Editing an antibody Fv against a bacterial cysteine-rich CPCC domain-containing protein

Target, the cysteine-rich CPCC domain-containing protein: MKYTCPCCGYKTLEEEPPGTFDICSICFWEDDNVQFDDPDYEGGANEESLRQYQKAFLMRHVNQKLPDNNERDPNWIPLFEK

Starting Fv, with heavy (HC) and light (LC) chains each numbered sequentially: VH: QVQLVQSGAEVKKPGSSVKVSCKASGGSILNKAVSWVRQAPGQGLEWMGGIIALKGRTNYAQKFQGRVTITADESTSTAYMELSSLRSEDTAVYYCARGPGKGGPGRALAVWGQGTMVTVSS VL: QSVLTQPPSVSGAPGQRVTISCTGGNSNDVRGYYVHWYQQLPGAAPKLLIYGNNQRASGVPDRFSGSQSGTSASLAITGLQADDEADYYCQSADSNYRYLFFGGGTQLTVL

Backbone model:
Amino acid sequence: MKYTCPCCGYKTLEEEPPGTFDICSICFWEDDNVQFDDPDYEGGANEESLRQYQKAFLMRHVNQKLPDNNERDPNWIPLFEK
Amino acid sequence: QVQLVQSGAEVKKPGSSVKVSCKASGGSILNKAVSWVRQAPGQGLEWMGGIIALKGRTNYAQKFQGRVTITADESTSTAYMELSSLRSEDTAVYYCARGPGKGGPGRALAVWGQGTMVTVSS
Amino acid sequence: QSVLTQPPSVSGAPGQRVTISCTGGNSNDVRGYYVHWYQQLPGAAPKLLIYGNNQRASGVPDRFSGSQSGTSASLAITGLQADDEADYYCQSADSNYRYLFFGGGTQLTVL
């Protein structure tokens, strides 16, 4: 069973987040529980915060085909702007 | 269950290089950090470096910077460690180890290979 | 290159309690100081015992426990048994989880 990546919403993680330190195979977010709990925290396992990383990932793929992965969690939504 | 199987023992001359392989079975090594740790006879554990293959990121202990190269091959689920300019002091057992599952801040080494003895002698 | 200090050896009689200290390391990040513990039996690869200061790895009996306070961590072994005789290592990482470092190791003797 795969679990939803907090950053991109695809079911890529081997264990249930947060705090697994699994690396998502699609967006490459490392599941650091401190950055999950505080989406604006920079300088953890990922240099960017969760909000920054997600925004950059989604913008980079706006004109590109996203991975053809039917395992995206239908209940996942991106972080909203603060 | 993930198992890490390393290549066999090697005998090397000073000045040469060694490349040790670490193959995962029963799972992947790509979604976790993989470390290389050595242990000289009668000595403690010494972290050499690690890789996050999916991110293309490597980090090396300062002591080995410039002599060690760590790589991974996704298609074979195999990590490699190459140490160059070998000296007799590099005689050690070399281990690969994979990062943790759930349980707090990462970098606990949950799965270890069996070790590869590298002997450097003239 | 060790930033973690362990006593070189400790000993105890069967049935007793021993502790192994691990002091130093980086405690400056907001998540605090996290320590993992490994047992290495003679001739074997290290085996994870305790992770995240105090969580037991799968199959590790509850007579093994870990604790942390400040820059000091401790592994406790109660009900000491002859086959607990091994080398024990603590290990941590820097605040960005890019560099790992081990303590110098502690040889446990069961008398």
């Amino acid at each position: 069973m795969k679990y939803t990546c907090p950053c991109c919403g695809y079911k890529t993680l081997e264990e249930e987040p947060p705090g697994t330190f699994d690396i998502c195979s699609i967006c490459f977010w490392e599941d650091d529980n401190v950055q999950f709990d505080d989406p604006d925290y920079e300088g953890g396992a990922n240099e960017e915060s969760l909000r920054q990383y997600q925004k950059a990932f989604l913008m980079r793929h706006v004109n590109q085909k996203l991975p053809d992965n039917n395992e995206r969690d239908p209940n996942w939504i991106p972080l909203f702007e603060k | 269950q993930v198992q890490l199987v390393q290549s066999g023992a090697e005998v090397k001359k000073p000045g040469s290089s060694v490349k040790v392989s670490c193959k995962a079975s029963g799972g992947s090594i790509l979604n976790k950090a993989v470390s290389w740790v050595r242990q000289a006879p009668g000595q403690g554990l010494e972290w050499m470096g690690g890789i996050i293959a999916l991110k293309g990121r490597t980090n090396y202990a300062q002591k080995f910077q410039g002599r060690v190269t760590i790589t991974a091959d996704e298609s074979t689920s195999t990590a490699y460690m190459e140490l160059s300019s070998l000296r007799s002091e590099d005689t050690a057992v070399y281990y690969c180890a994979r990062g943790p599952g759930k349980g707090g801040p990462g970098r606990a080494l949950a799965v270890w290979g069996q070790g590869t003895m590298v002997t450097v002698s003239s | 290159q060790s930033v973690l200090t362990q006593p070189p050896s400790v000993s105890g009689a069967p049935g007793q309690r021993v502790t192994i200290s691990c002091t130093g390391g980086n405690s400056n990040d907001v998540r605090g100081y996290y320590v993992h513990w490994y047992q290495q039996l003679p001739g074997a690869a290290p085996k994870l015992l305790i992770y995240g200061n105090n969580q037991r790895a799968s199959g590790v009996p509850d007579r093994f426990s870990g604790s942390q306070s400040g820059t000091s961590a401790s592994l406790a072994i109660t009900g000491l048994q002859a086959d607990d005789e091994a080398d024990y290592y603590c290990q941590s990482a820097d605040s960005n989880y890019r560099y790992l470092f081990f303590g110098g190791g502690t040889q446990l003797t069961v008398l």

All structures and outcomes here came from computation, and no affinity was measured.

1. HC I52L left predicted affinity about the same and was not kept. Both isoleucine and leucine at this CDR-H2 position rested against target I23, so that contact seemed to tolerate either branching pattern. The salt bridge from HC R57 to target E30 disappeared without an evident cost.

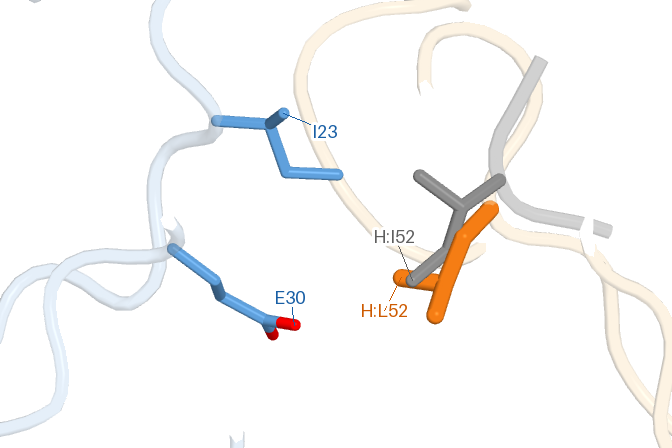
HC I52L with target I23 and E30, showing the old side chain in gray, the new one in orange and target residues in blue. Here and below, any dashes link polar atoms that lie close in one sampled model; the text follows the consensus of the predictions, so the two can differ.

2. With HC K102E, predicted affinity was essentially unchanged, and the lysine stayed. In CDR-H3 it had hydrogen-bonded to the backbone of target E16 and, through its own backbone, to target E15. Glutamate kept only the latter bond. Tolerance of a charge reversal beside two acidic residues suggested that the positive charge contributed little here.

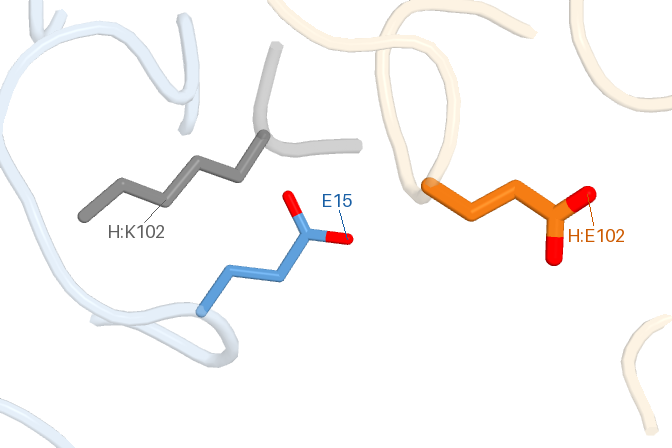
HC K102E with target E15, the old binder superimposed on the new pose.

3. HC G101S made no appreciable difference to predicted affinity and was set aside. This CDR-H3 glycine had grazed target E15 and T20, while serine grazed only E15. There appeared to be room for a small side chain, but the hydroxyl found no steady partner.

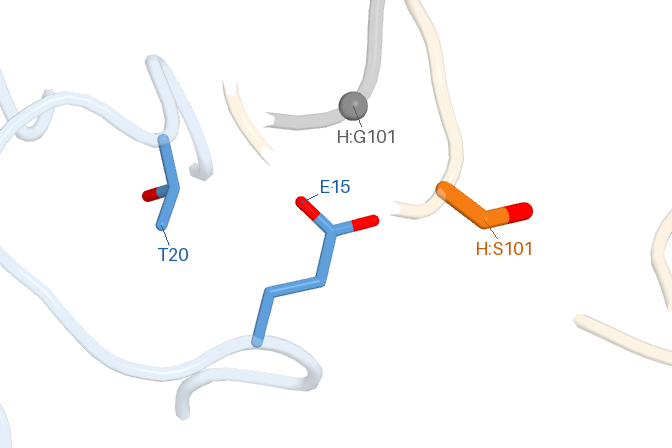
HC G101S with target E15 and T20.

4. Predicted affinity was lower for HC K55I/K102W. In the starting design, HC K55 in CDR-H2 lay against target I23, and HC K102 hydrogen-bonded to target E15 and E16. The candidate could not be placed reliably on the target, so its contacts were unknown, and this result alone could not assign the loss to either hydrophobic replacement.

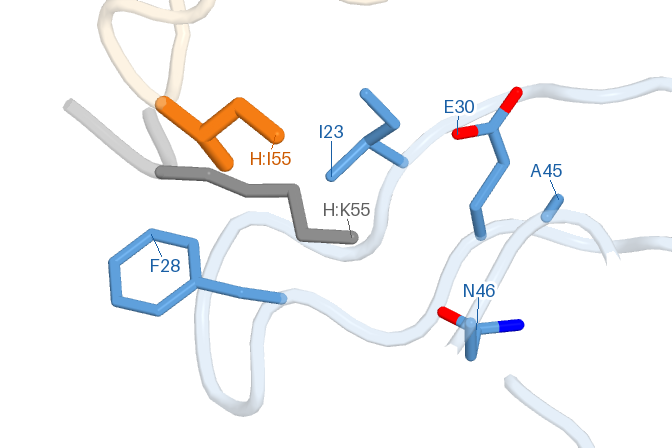
HC K55I, one of the paired edits, with target I23, F28, E30, A45 and N46.

5. HC N31D lowered predicted affinity. The CDR-H1 asparagine had shared a backbone-to-backbone hydrogen bond with target I23, and the aspartate candidate gave no dependable pose. Aspartate can in principle make the same backbone bond, so a plausible cause was its negative charge near target E14 and D22.

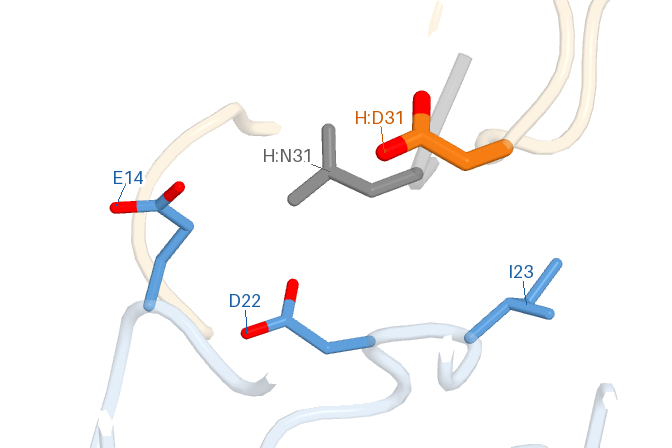
HC N31D with target E14, D22 and I23.

6. On its own, HC K55I gave lower predicted affinity. Lysine had packed against target I23, whereas isoleucine lay against target F28. This edit was therefore harmful even without the tryptophan of candidate 4. A long, flexible side chain with a charged tip may suit this hydrophobic patch on an acidic target better than a short, branched one.

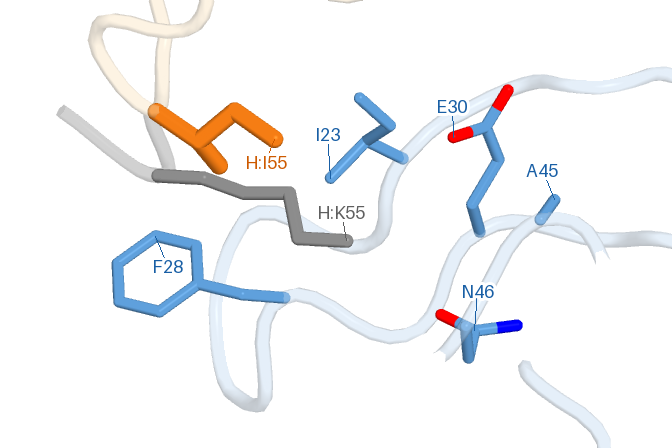
HC K55I with target I23, F28, E30, A45 and N46.

7. For HC K55Y, predicted affinity came out lower. No trustworthy pose showed whether tyrosine could replace the lysine's contact with target I23. Aromatic and aliphatic replacements had now both fallen short, which pointed toward lysine's flexibility or charge. The starting Fv remained the best design so far.

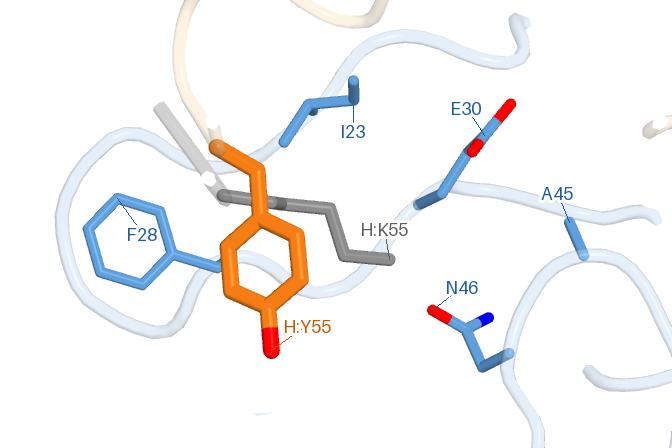
HC K55Y with target I23, F28, E30, A45 and N46.

8. HC G101S/LC Y97S had lower predicted affinity. LC Y97 in CDR-L3 had spanned target F21 and A45, but serine reached only F21. HC S101 just brushed target E15, G19 and T20. New packing of HC R107 against target F21 and a salt bridge from LC R98 to target E47 did not compensate. Since HC G101S alone had been neutral, removal of the tyrosine ring was the likelier cause.

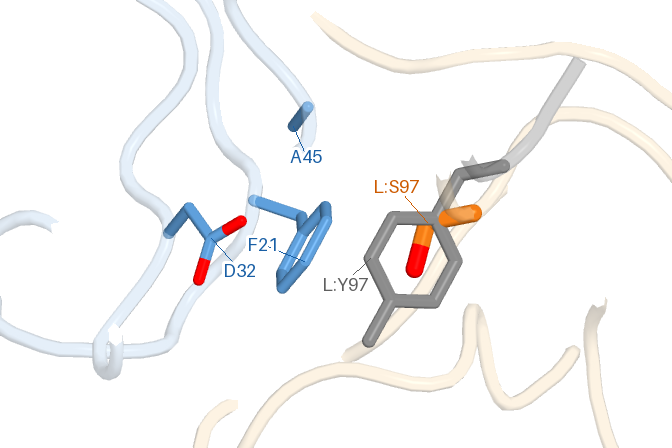
LC Y97S with target F21, D32 and A45.

9. HC L30S/LC A93S had higher predicted affinity and became the best design so far. Neither position, in CDR-H1 and CDR-L3 respectively, was in sustained contact with the target before or after, so direct contacts did not explain the gain. The small polar serines may have influenced loop shape, but neither was tried alone and neither could be given the credit.

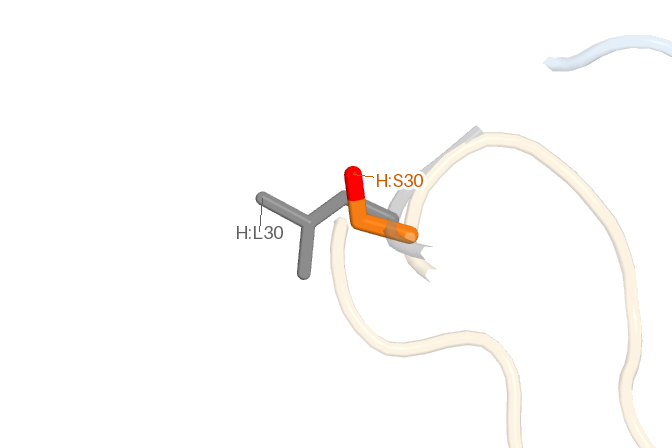
HC L30S, with no target residue near enough to draw.

10. Adding HC G106Y lowered predicted affinity relative to the best design so far. The CDR-H3 glycine had only skimmed target F21. Tyrosine packed against target F21 and N33 and hydrogen-bonded to the latter. Elsewhere, HC K55 gained a hydrogen bond to target N46, LC R31 a salt bridge to target D32, and LC R98 a hydrogen bond to the backbone of target G44. These additions did not explain the loss; perhaps the loop needed glycine's backbone freedom.

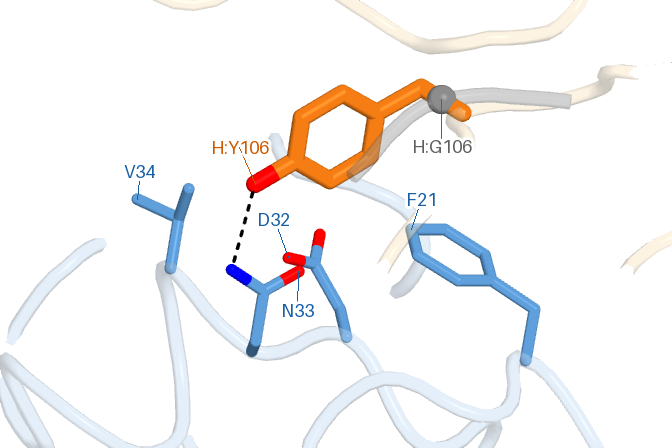
HC G106Y with target F21, D32, N33 and V34.

11. When HC N31D was made on the design carrying both serines, predicted affinity was lower. Here the asparagine had hydrogen-bonded to target E14 and D22, in addition to its backbone bond with target I23. Aspartate put a negative charge close to both carboxylates, supporting the repulsion suspected in candidate 5. HC L54 also lost its packing against target S25, while HC K55 gained a hydrogen bond to target N46.

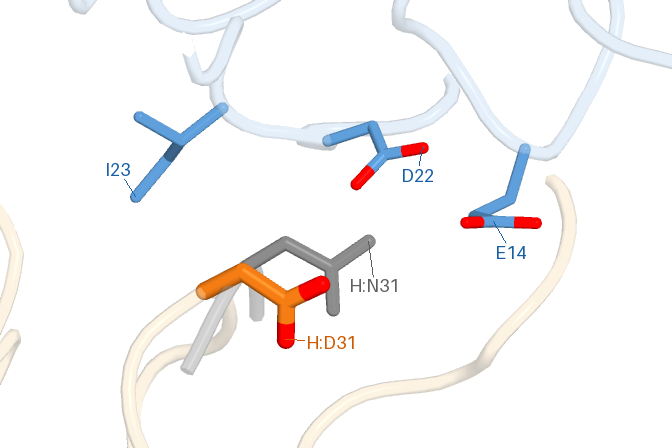
HC N31D with target E14, D22 and I23.

12. Predicted affinity was higher with HC P100A, which was carried forward. The CDR-H3 proline had made glancing contact with target E15, T20 and F21, and alanine retained only that with E15. HC K102 also lost its backbone hydrogen bond to target E15. The contacts offered no reason for the gain, although removing proline's ring may have let the loop settle more favorably.

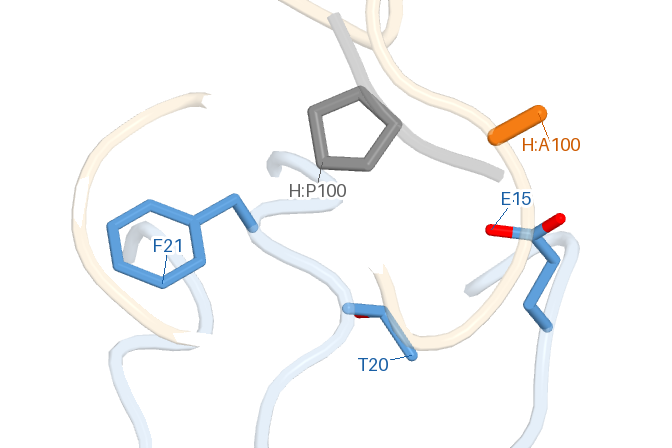
HC P100A with target E15, T20 and F21.

13. HC G103K made predicted affinity much lower. Glycine had been at the edge of contact with target G19. Lysine hydrogen-bonded through its backbone to target E15 and also bonded to the backbone of target E16, while HC K55 gained a bond to target N46. The new bonds left so large a drop unexplained. This part of CDR-H3 may depend on a conformation that glycine adopts more easily.

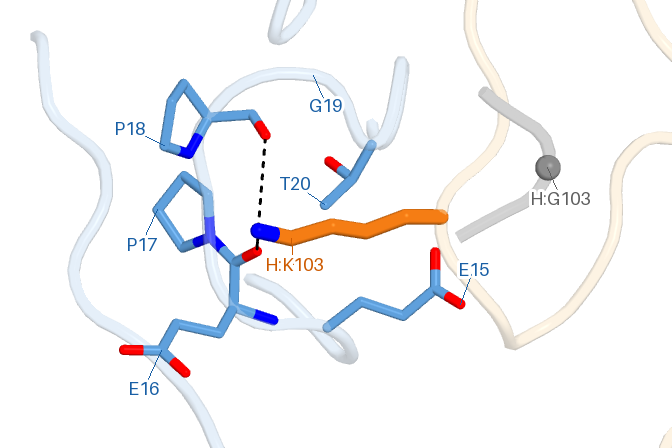
HC G103K with target E15, E16, P17, P18, G19 and T20, the old binder superimposed on the new pose.

14. HC G104S gave higher predicted affinity and joined the best design so far. Glycine had lightly touched target G19, F21 and N33, and serine still touched the first two. The clearer change was in CDR-L3, where LC N96 gained hydrogen bonds to the backbone of target G43 and G44. The serine may thus have acted indirectly, adjusting how the neighboring loops met the target.

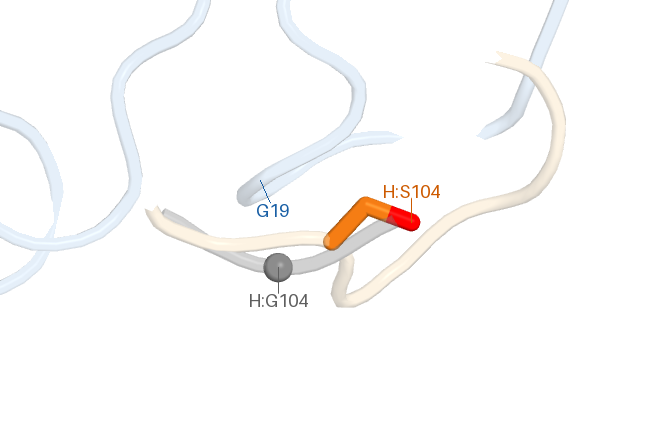
HC G104S with target G19.

15. With LC Y97V, predicted affinity was far lower. Valine kept the tyrosine's contact with target F21 but lost that with target A45, and the bonds from LC N96 to target G43 and G44 also vanished. Polar serine and hydrophobic valine had both failed to reach target A45, suggesting that the size and reach of the aromatic side chain mattered.

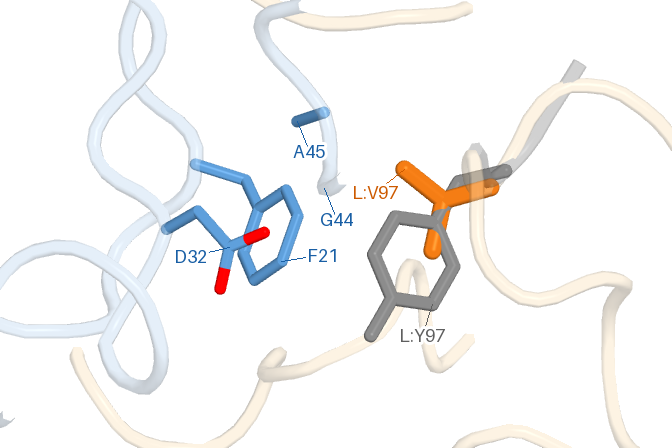
LC Y97V with target F21, D32, G44 and A45.

16. The pair HC K102E/G103K lowered predicted affinity. Beforehand, HC K102 had grazed target E16 and G19, and HC G103 had no lasting contact. The new glutamate grazed target E15, the new lysine ran loosely along target E16 through T20, and HC R107 stopped packing against target F21. Candidates 2 and 13 made HC G103K the likelier cause, though both had been built on earlier designs.

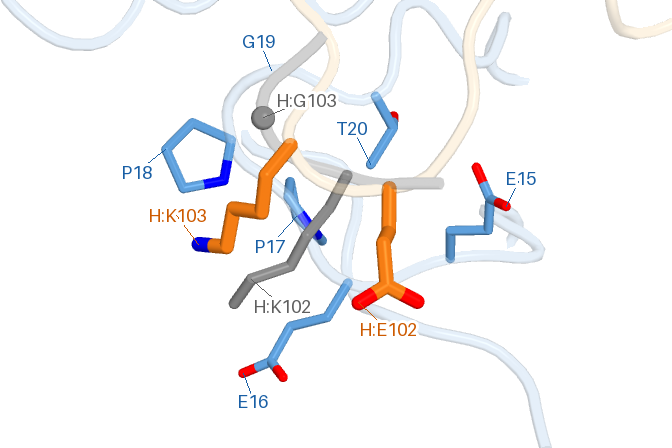
HC K102E/G103K with target E15, E16, P17, P18, G19 and T20.

17. Predicted affinity was lower after LC Y33P. Neither residue at this CDR-L1 position consistently touched the target, but nearby LC R31 lost its salt bridge to target D38 and its packing against target Y41. Proline restricts the backbone and lacks an amide hydrogen, so it may have reshaped the loop that presented the arginine.

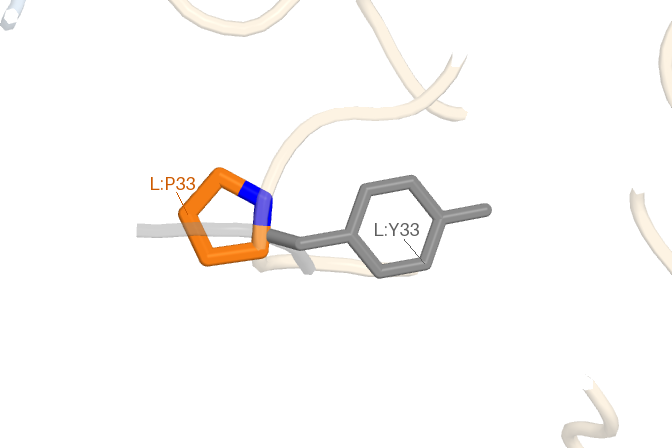
LC Y33P, with no target residue near enough to draw.

18. HC N31Y resulted in much lower predicted affinity. Asparagine had made its backbone hydrogen bond with target I23, whereas the tyrosine candidate's placement was too uncertain to assign contacts. Together with the aspartate results, this suggested a site suited to a compact, neutral polar residue, with little tolerance for bulk or negative charge.

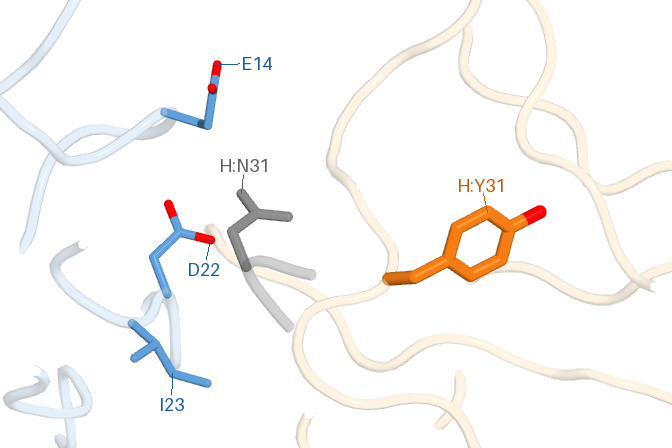
HC N31Y with target E14, D22 and I23, the candidate superimposed on the earlier design's pose.

The best design overall was candidate 14, carrying HC L30S/P100A/G104S and LC A93S. Its predicted affinity was much higher than that of the starting Fv, and its interface was modelled with moderate confidence.

Final sequence: VH: QVQLVQSGAEVKKPGSSVKVSCKASGGSISNKAVSWVRQAPGQGLEWMGGIIALKGRTNYAQKFQGRVTITADESTSTAYMELSSLRSEDTAVYYCARGAGKGSPGRALAVWGQGTMVTVSS VL: QSVLTQPPSVSGAPGQRVTISCTGGNSNDVRGYYVHWYQQLPGAAPKLLIYGNNQRASGVPDRFSGSQSGTSASLAITGLQADDEADYYCQSSDSNYRYLFFGGGTQLTVL

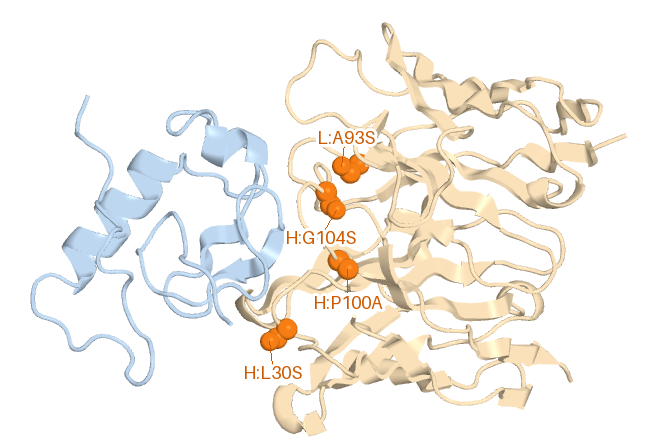
The final complex, with the target in pale blue, the binder in pale orange and side chains that differ from the start as orange spheres.

Against this target, the predictions favored hydrophobic packing combined with well-placed positive charges. HC I52, L54 and K55 gathered on target I23, with the latter two also reaching target F28. Leucine was tolerated at HC 52, but lysine was preferred to isoleucine or tyrosine at HC 55. A compact, neutral asparagine was favored at HC 31, and a large aromatic side chain at LC 97 to span target F21 and A45.

In the final model, salt bridges joined HC K32 to target E15 and D22, HC R107 to target E30, and LC R31 to target D38, while LC N96 and R98 hydrogen-bonded to the target backbone from G43 to A45. These binder residues were never edited, so their importance was inferred from the model alone.

The predicted gains came with small side chains at positions making little or no contact: alanine at HC 100, serine at HC 104, and the serine pair at HC 30 and LC 93. The predictions disfavored negative charge or bulk at HC 31, a smaller residue at LC 97, proline at LC 33, and large replacements for HC G103 or G106, even when those replacements added contacts.